User: The target is a host attachment family protein from Polymorphobacter, possibly a single domain of it: MQLAHGTIVAVADGEKLTLYRNGGSDSAPQLTAIGTPGVGNDNIASGGRHHSSSANPDDSQLVEDGHAGAVASLINKMALEGEIDALVVVAPPKTLGELRKHWHKVTEGKITGEVGKEMTGASVADIAAMLAKA

The starting design is a 90-residue minibinder: SLEKERVLKLAEKLVDAVKEELERRGRNPGSYLEEQKEQFKQIIESTKDKQDIYKTVKLAMAFIIYSLLASEEMGKRFKEFLKEVREVLQ

Predicted starting complex, target first:
Amino acid sequence: MQLAHGTIVAVADGEKLTLYRNGGSDSAPQLTAIGTPGVGNDNIASGGRHHSSSANPDDSQLVEDGHAGAVASLINKMALEGEIDALVVVAPPKTLGELRKHWHKVTEGKITGEVGKEMTGASVADIAAMLAKA
Amino acid sequence: SLEKERVLKLAEKLVDAVKEELERRGRNPGSYLEEQKEQFKQIIESTKDKQDIYKTVKLAMAFIIYSLLASEEMGKRFKEFLKEVREVLQ
């Protein structure tokens, strides 16, 4: 997979999101992190005011579904404001499926690739190497 | 460079404003916002092109504001921040 200069790479799972920007060329990508995950209920998934109780056995599933909606809303806003020219989404298949439910049409038009892998713990070098083979 | 130092100070000032507003609302960002200041430093120091500095700093700040504290007042401060960064990088 080739990454045009300025491509945004969103690496997400059910709890985390990291955004990278390619400041390099297609043939020599250089990914710079531009957003790192928060921890606890103050991250983008919960909005800080809508905490789920840990006593509910389905809390982890509900958090993941809400997180995908929040991730998509953030990326949609950036796309609608003209901040994204090209987008690659890297996430486990379930997270990709949830994200697809929430993409704005403008965001969908910017997606140049999707990879169904959990890479939120991976290094920048590992992400770049994986994308080169995808 | 002096321009990079000024951009970093502008970013740190806005991050501090986000932190203060979160705390006024009874929210605790923990160490997250201080970690984001270090991320801004790394972005600014590692990026050579001024347009790339501007675009990358803009996206990183948008991430913080839109993910943690979307409000009309923070939107206005974000636009002011962007204007100031552009003026420094001219």

Where do they meet?

Expert: The site spans a target strand around Ile34, the loop that follows from Thr36, and a helix bearing Leu74, Lys77, Met78 and Glu81. Target Arg21 and Glu83 add charges nearby. The binder faces this surface with its second and third helices. Every structure and outcome here is a computational prediction, not an assay result. Each step is compared with the reference, the best design up to that point.

User: What does Lys58Arg do?

Expert: Binder Lys58, on the third helix, forms a salt bridge with target Glu83. The mutation is predicted to be beneficial and enters the reference. Arginine keeps the same bridge, so the contacts don't explain the gain, though its broad guanidinium group may pair better with the carboxylate.

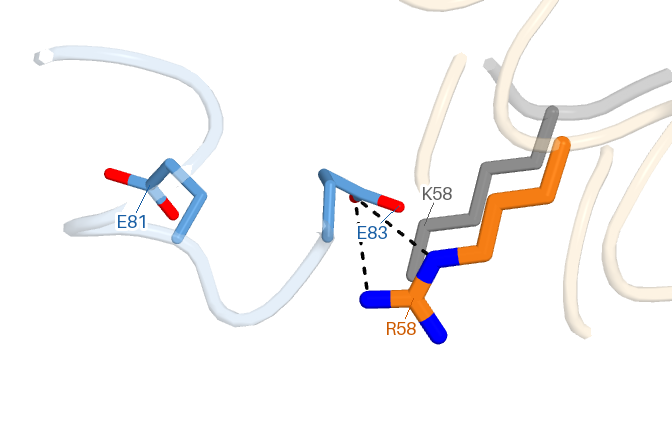
Lys58Arg near target Glu81 and Glu83, with the old side chain gray, the new one orange and target residues blue. Throughout, dashed lines are the polar contacts of just the one model drawn; the description keeps to bonds found in a majority of the models.

User: What about Ala62Val?

Expert: Binder Ala62, a turn further along, just grazes target Met78. Predicted affinity falls sharply, so alanine stays. Valine only brushes target Met78 and Glu83, while binder Leu59 loses target Ile8. A larger side chain may crowd this spot and disturb its neighbors.

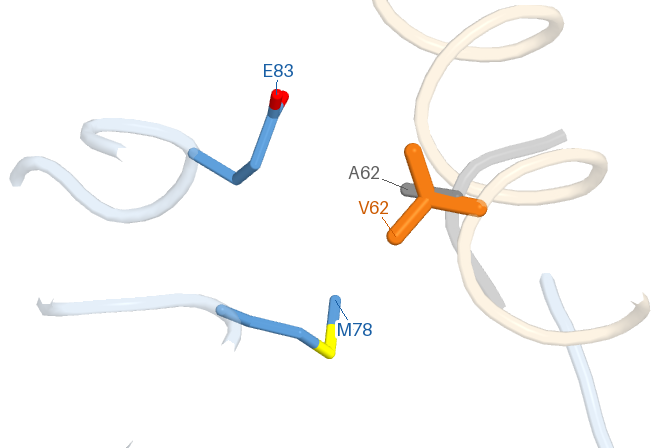
Ala62Val beside target Met78 and Glu83.

User: And Leu59Met?

Expert: Binder Leu59 nestles among target Ile8, Ile34, Met78 and Glu83. The change is predicted to be severely damaging and is dropped. Methionine reaches the same residues, but binder Lys55 now lies near the like charge of target Arg21. That repulsion, or a poorer fit of the long, flexible side chain, could be responsible.

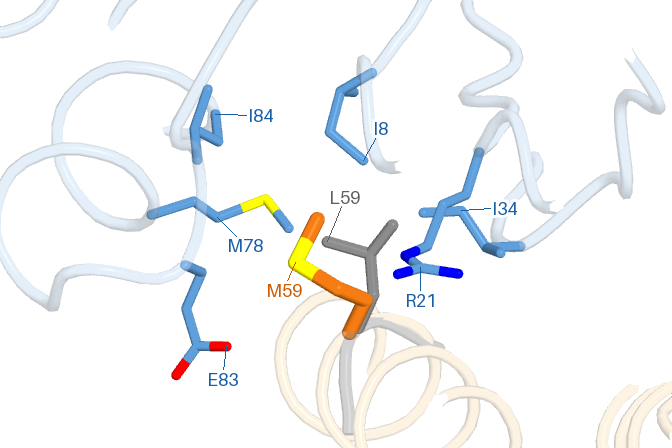
Leu59Met among target Ile8, Arg21, Ile34, Met78, Glu83 and Ile84.

User: How does Thr56Asp fare?

Expert: Binder Thr56, also on the third helix, hydrogen-bonds to target Arg21. Aspartate comes out ahead in the prediction and joins Arg58 in the reference. It forms a salt bridge with that arginine and rests against target Thr32 and Ile34, while binder Arg27 gains a bridge to target Asp42. Turning a neutral hydrogen bond into a charge pair is the likely benefit.

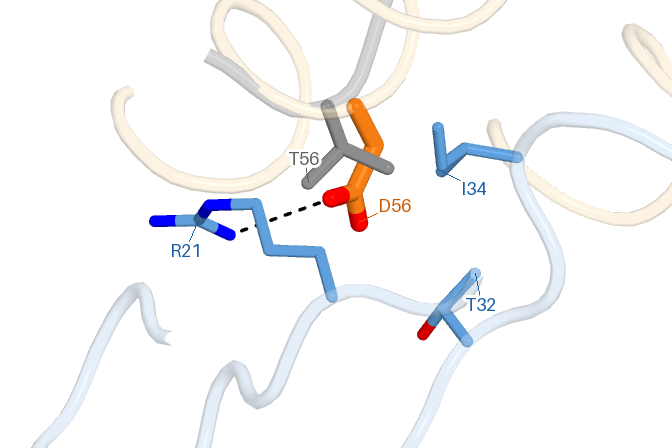
Thr56Asp with target Arg21, Thr32 and Ile34.

User: What happens with Phe63Leu?

Expert: Binder Phe63, midway along the third helix, lies against target Leu19, Gly35 and Leu74. Predicted affinity rises substantially, and Leu63 is carried forward. Leucine keeps target Leu19 and Gly35 but trades Leu74 for Thr36 and Pro37. The binder also repositions: its Tyr32 gains a hydrogen bond to the target Gly38 backbone, and its Leu59 meets target Met78. The smaller side chain probably lets it settle better along the strand and loop.

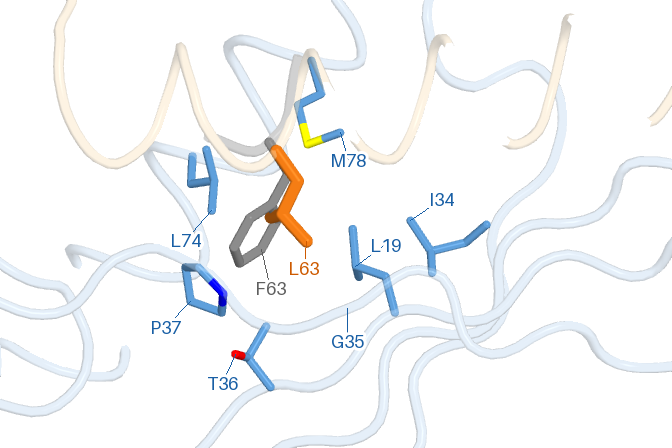
Phe63Leu amid target Leu19, Ile34, Gly35, Thr36, Pro37, Leu74 and Met78.

User: Does Lys76Glu matter?

Expert: Binder Lys76 is on the fourth helix and has no persistent contact with the target. The charge reversal is predicted to be neutral and is not adopted. Glutamate finds no partner either, presumably because the position is too far from the site.

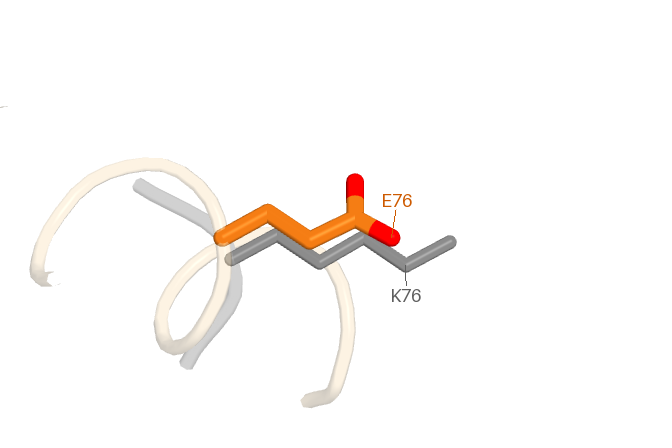
Lys76Glu, with no target residue close enough to draw.

User: What about Tyr32Phe?

Expert: Binder Tyr32, on the second helix, lies along target Thr36, Pro37 and Gly38 and hydrogen-bonds to the backbone of Thr36 and Gly38. The swap is computed to be unfavorable, so tyrosine remains. Phenylalanine still touches target Thr36 and Pro37, but both hydrogen bonds vanish, as does one from binder Ser67 to target Gly38. The hydroxyl appears to fasten the binder to this loop.

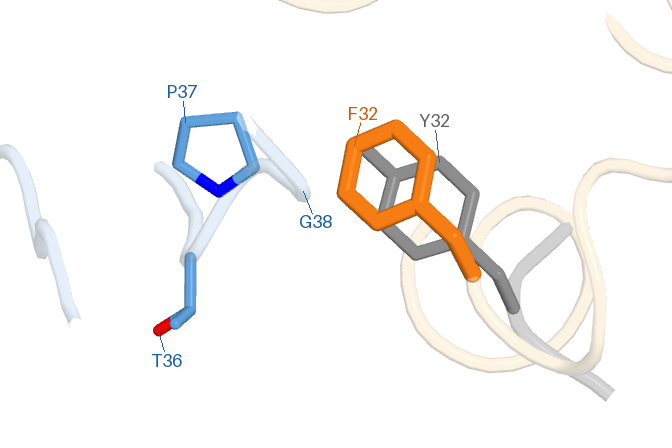
Tyr32Phe against target Thr36, Pro37 and Gly38.

User: And Tyr66Leu?

Expert: Binder Tyr66 leans from the third helix onto target Lys77, Met78 and Glu81. Leucine is predicted to be tolerated, with no gain, and the reference stands. It retains target Lys77 and Met78 but loses Glu81, while binder Leu63 picks up target Met78. Nonpolar cover of the target helix seems sufficient here.

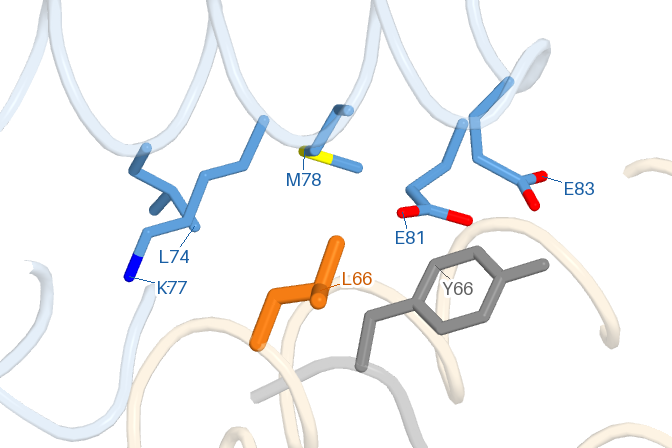
Tyr66Leu facing target Leu74, Lys77, Met78, Glu81 and Glu83.

User: What does Leu59Val do?

Expert: Binder Leu59 now touches target Ile8, Arg21, Ile34 and Met78. Predicted affinity barely moves, and leucine is retained. Valine reaches only the two target isoleucines, which suggests they are the partners that count. Alongside the methionine result, it hints that a compact, branched shape matters more than reach.

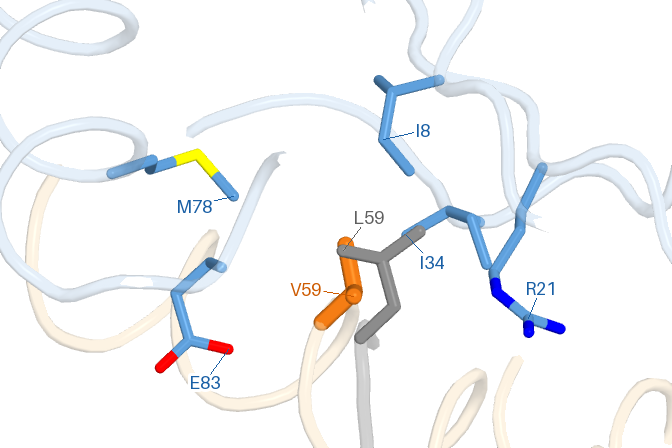
Leu59Val among target Ile8, Arg21, Ile34, Met78 and Glu83.

User: How about Lys55Leu?

Expert: Binder Lys55, on the third helix, rests alongside target Arg21. The mutation comes out level in the prediction and is left behind. Leucine makes the same contact, so a hydrocarbon chain may be all that is used. Removing the positive charge brings no evident relief, which weakens repulsion as the explanation for Leu59Met.

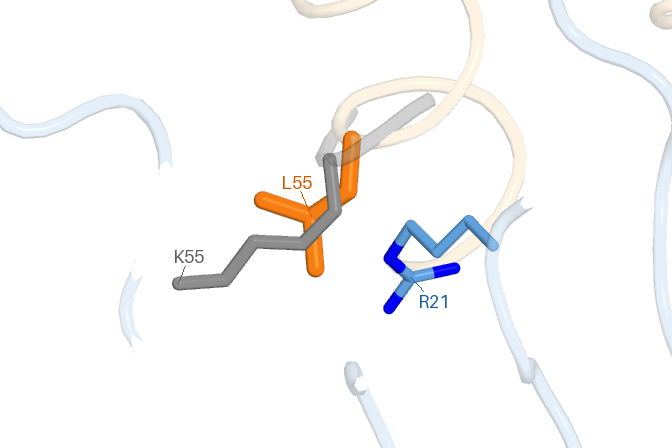
Lys55Leu next to target Arg21.

User: And Tyr66Phe?

Expert: Binder Tyr66 still covers target Lys77, Met78 and Glu81. Losing its hydroxyl is predicted to be neutral, so the reference is unchanged. Phenylalanine preserves those contacts. Unlike binder Tyr32, this tyrosine has no hydrogen bond to the target to lose in the reference, which probably explains the difference.

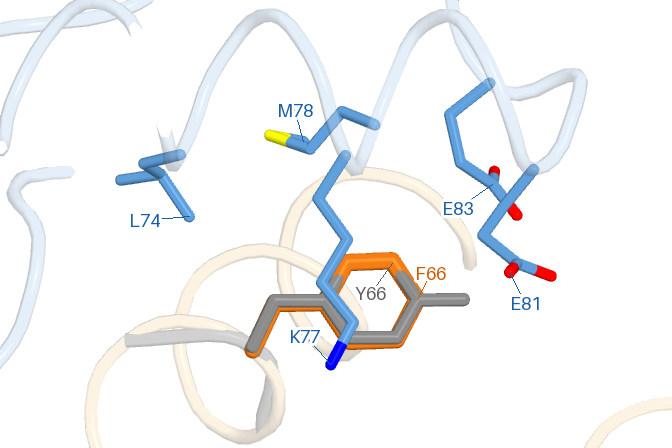
Tyr66Phe facing target Leu74, Lys77, Met78, Glu81 and Glu83.

User: What happens with Leu63Trp?

Expert: Binder Leu63 sits against target Leu19, Gly35, Thr36 and Pro37. Tryptophan is predicted to be strongly deleterious and is discarded. It keeps target Leu19 and Gly35 and reaches Leu17 and Leu74, but gives up Thr36 and Pro37. This resembles the phenylalanine arrangement, suggesting that bulky rings hold the binder in a less favorable position.

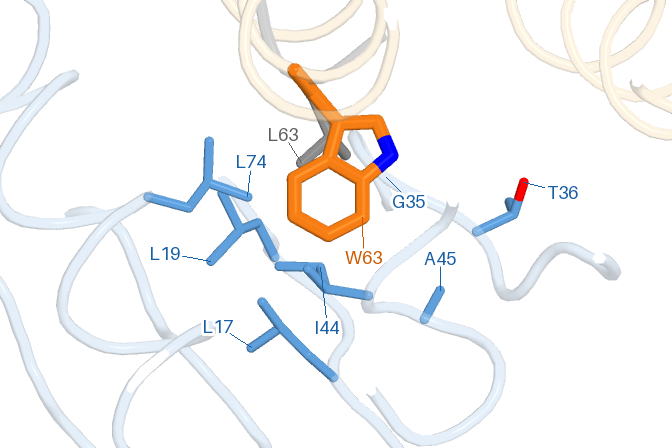
Leu63Trp amid target Leu17, Leu19, Gly35, Thr36, Ile44, Ala45 and Leu74.

User: What about Arg27Asn?

Expert: Arg27, in a binder loop, makes a salt bridge with target Asp42. Predicted affinity holds about steady, and arginine stays. Asparagine hydrogen-bonds to target Asn41 instead. Either that compensates, or the bridge at the edge of the site contributes little.

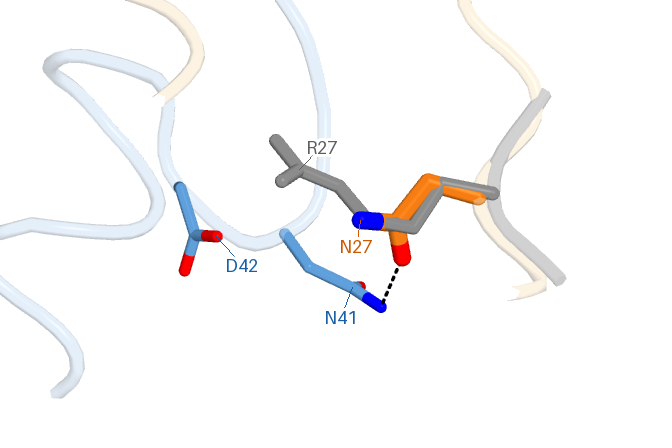
Arg27Asn near target Asn41 and Asp42.

User: How does Ala62Asn fare?

Expert: In the current reference, binder Ala62 touches target Glu83. Asparagine comes out behind in the prediction and is not kept. It only skims target Met78, Glu81 and Glu83, and binder Leu59 again loses target Ile8. With a polar and a nonpolar replacement both causing that loss, size is the likely problem.

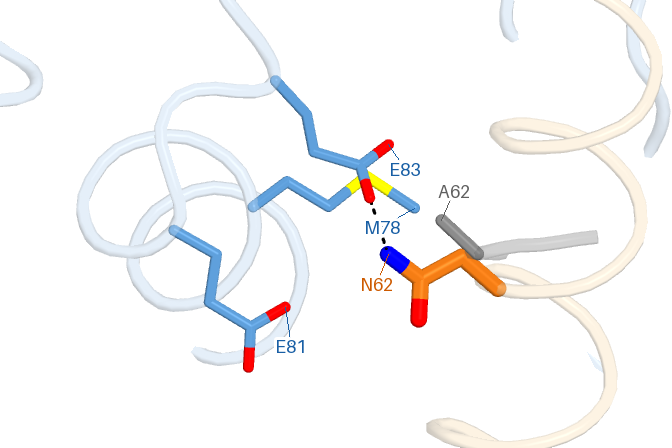
Ala62Asn beside target Met78, Glu81 and Glu83.

User: And Gln36Phe?

Expert: Binder Gln36, on the second helix, makes only glancing contact with target Gly35 and Thr36. The mutation is computed to be unfavorable, so glutamine remains. The ring presses against target Gly35, Thr36 and Pro37, but target Thr36 loses its hydrogen bond with binder Tyr32 and its contact with binder Leu63. The added bulk seems to displace more valuable interactions.

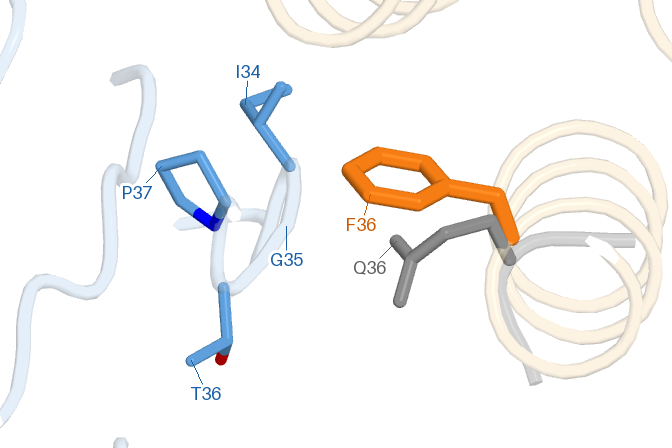
Gln36Phe against target Ile34, Gly35, Thr36 and Pro37.

User: What does Arg27Gln do?

Expert: This mutation also replaces the binder arginine paired with target Asp42. It is predicted to be tolerated, without improving on the reference. Glutamine merely brushes target Gly40, Asn41 and Asp42. With no hydrogen bond replacing the bridge this time, the bridge itself looks dispensable.

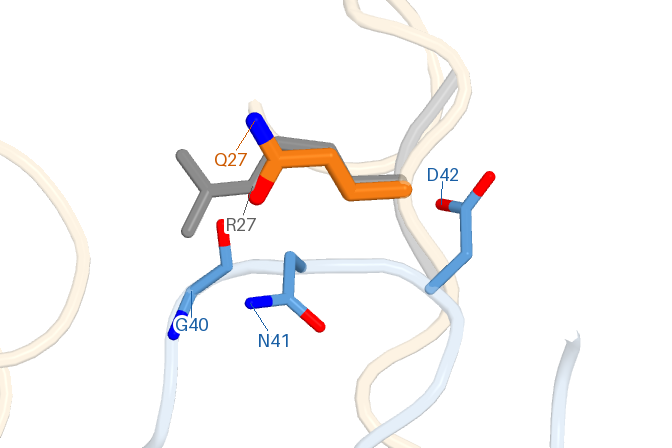
Arg27Gln near target Gly40, Asn41 and Asp42.

User: Which design is best overall?

Expert: The one carrying Thr56Asp/Lys58Arg/Phe63Leu. It comes out far ahead of the start in the prediction, and its interface is modelled with confidence. Its sequence is: SLEKERVLKLAEKLVDAVKEELERRGRNPGSYLEEQKEQFKQIIESTKDKQDIYKDVRLAMALIIYSLLASEEMGKRFKEFLKEVREVLQ

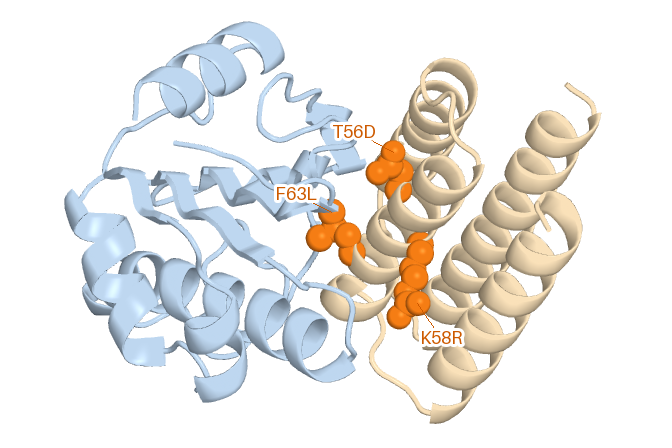
The whole final complex, with the target pale blue, the binder pale orange and the side chains that differ from the start as orange spheres.

User: So what does this target want from a binder?

Expert: The predictions favor compact hydrophobic side chains at the center: leucine at binder position 63, against target Leu19 and Gly35 through Pro37, and leucine or valine at 59, against target Ile8 and Ile34. They favor tyrosine at binder position 32 for its hydrogen bonds to the target loop backbone. On the flanks, they prefer binder Asp56 opposite target Arg21 and binder Arg58 opposite target Glu83.

Binder position 66 accepts tyrosine, phenylalanine or leucine over the target helix, and 27, 55 and 76 are indifferent to the changes tried. The predictions argue against large rings at binder positions 63 and 36, methionine at 59, enlarging Ala62, and removing the Tyr32 hydroxyl.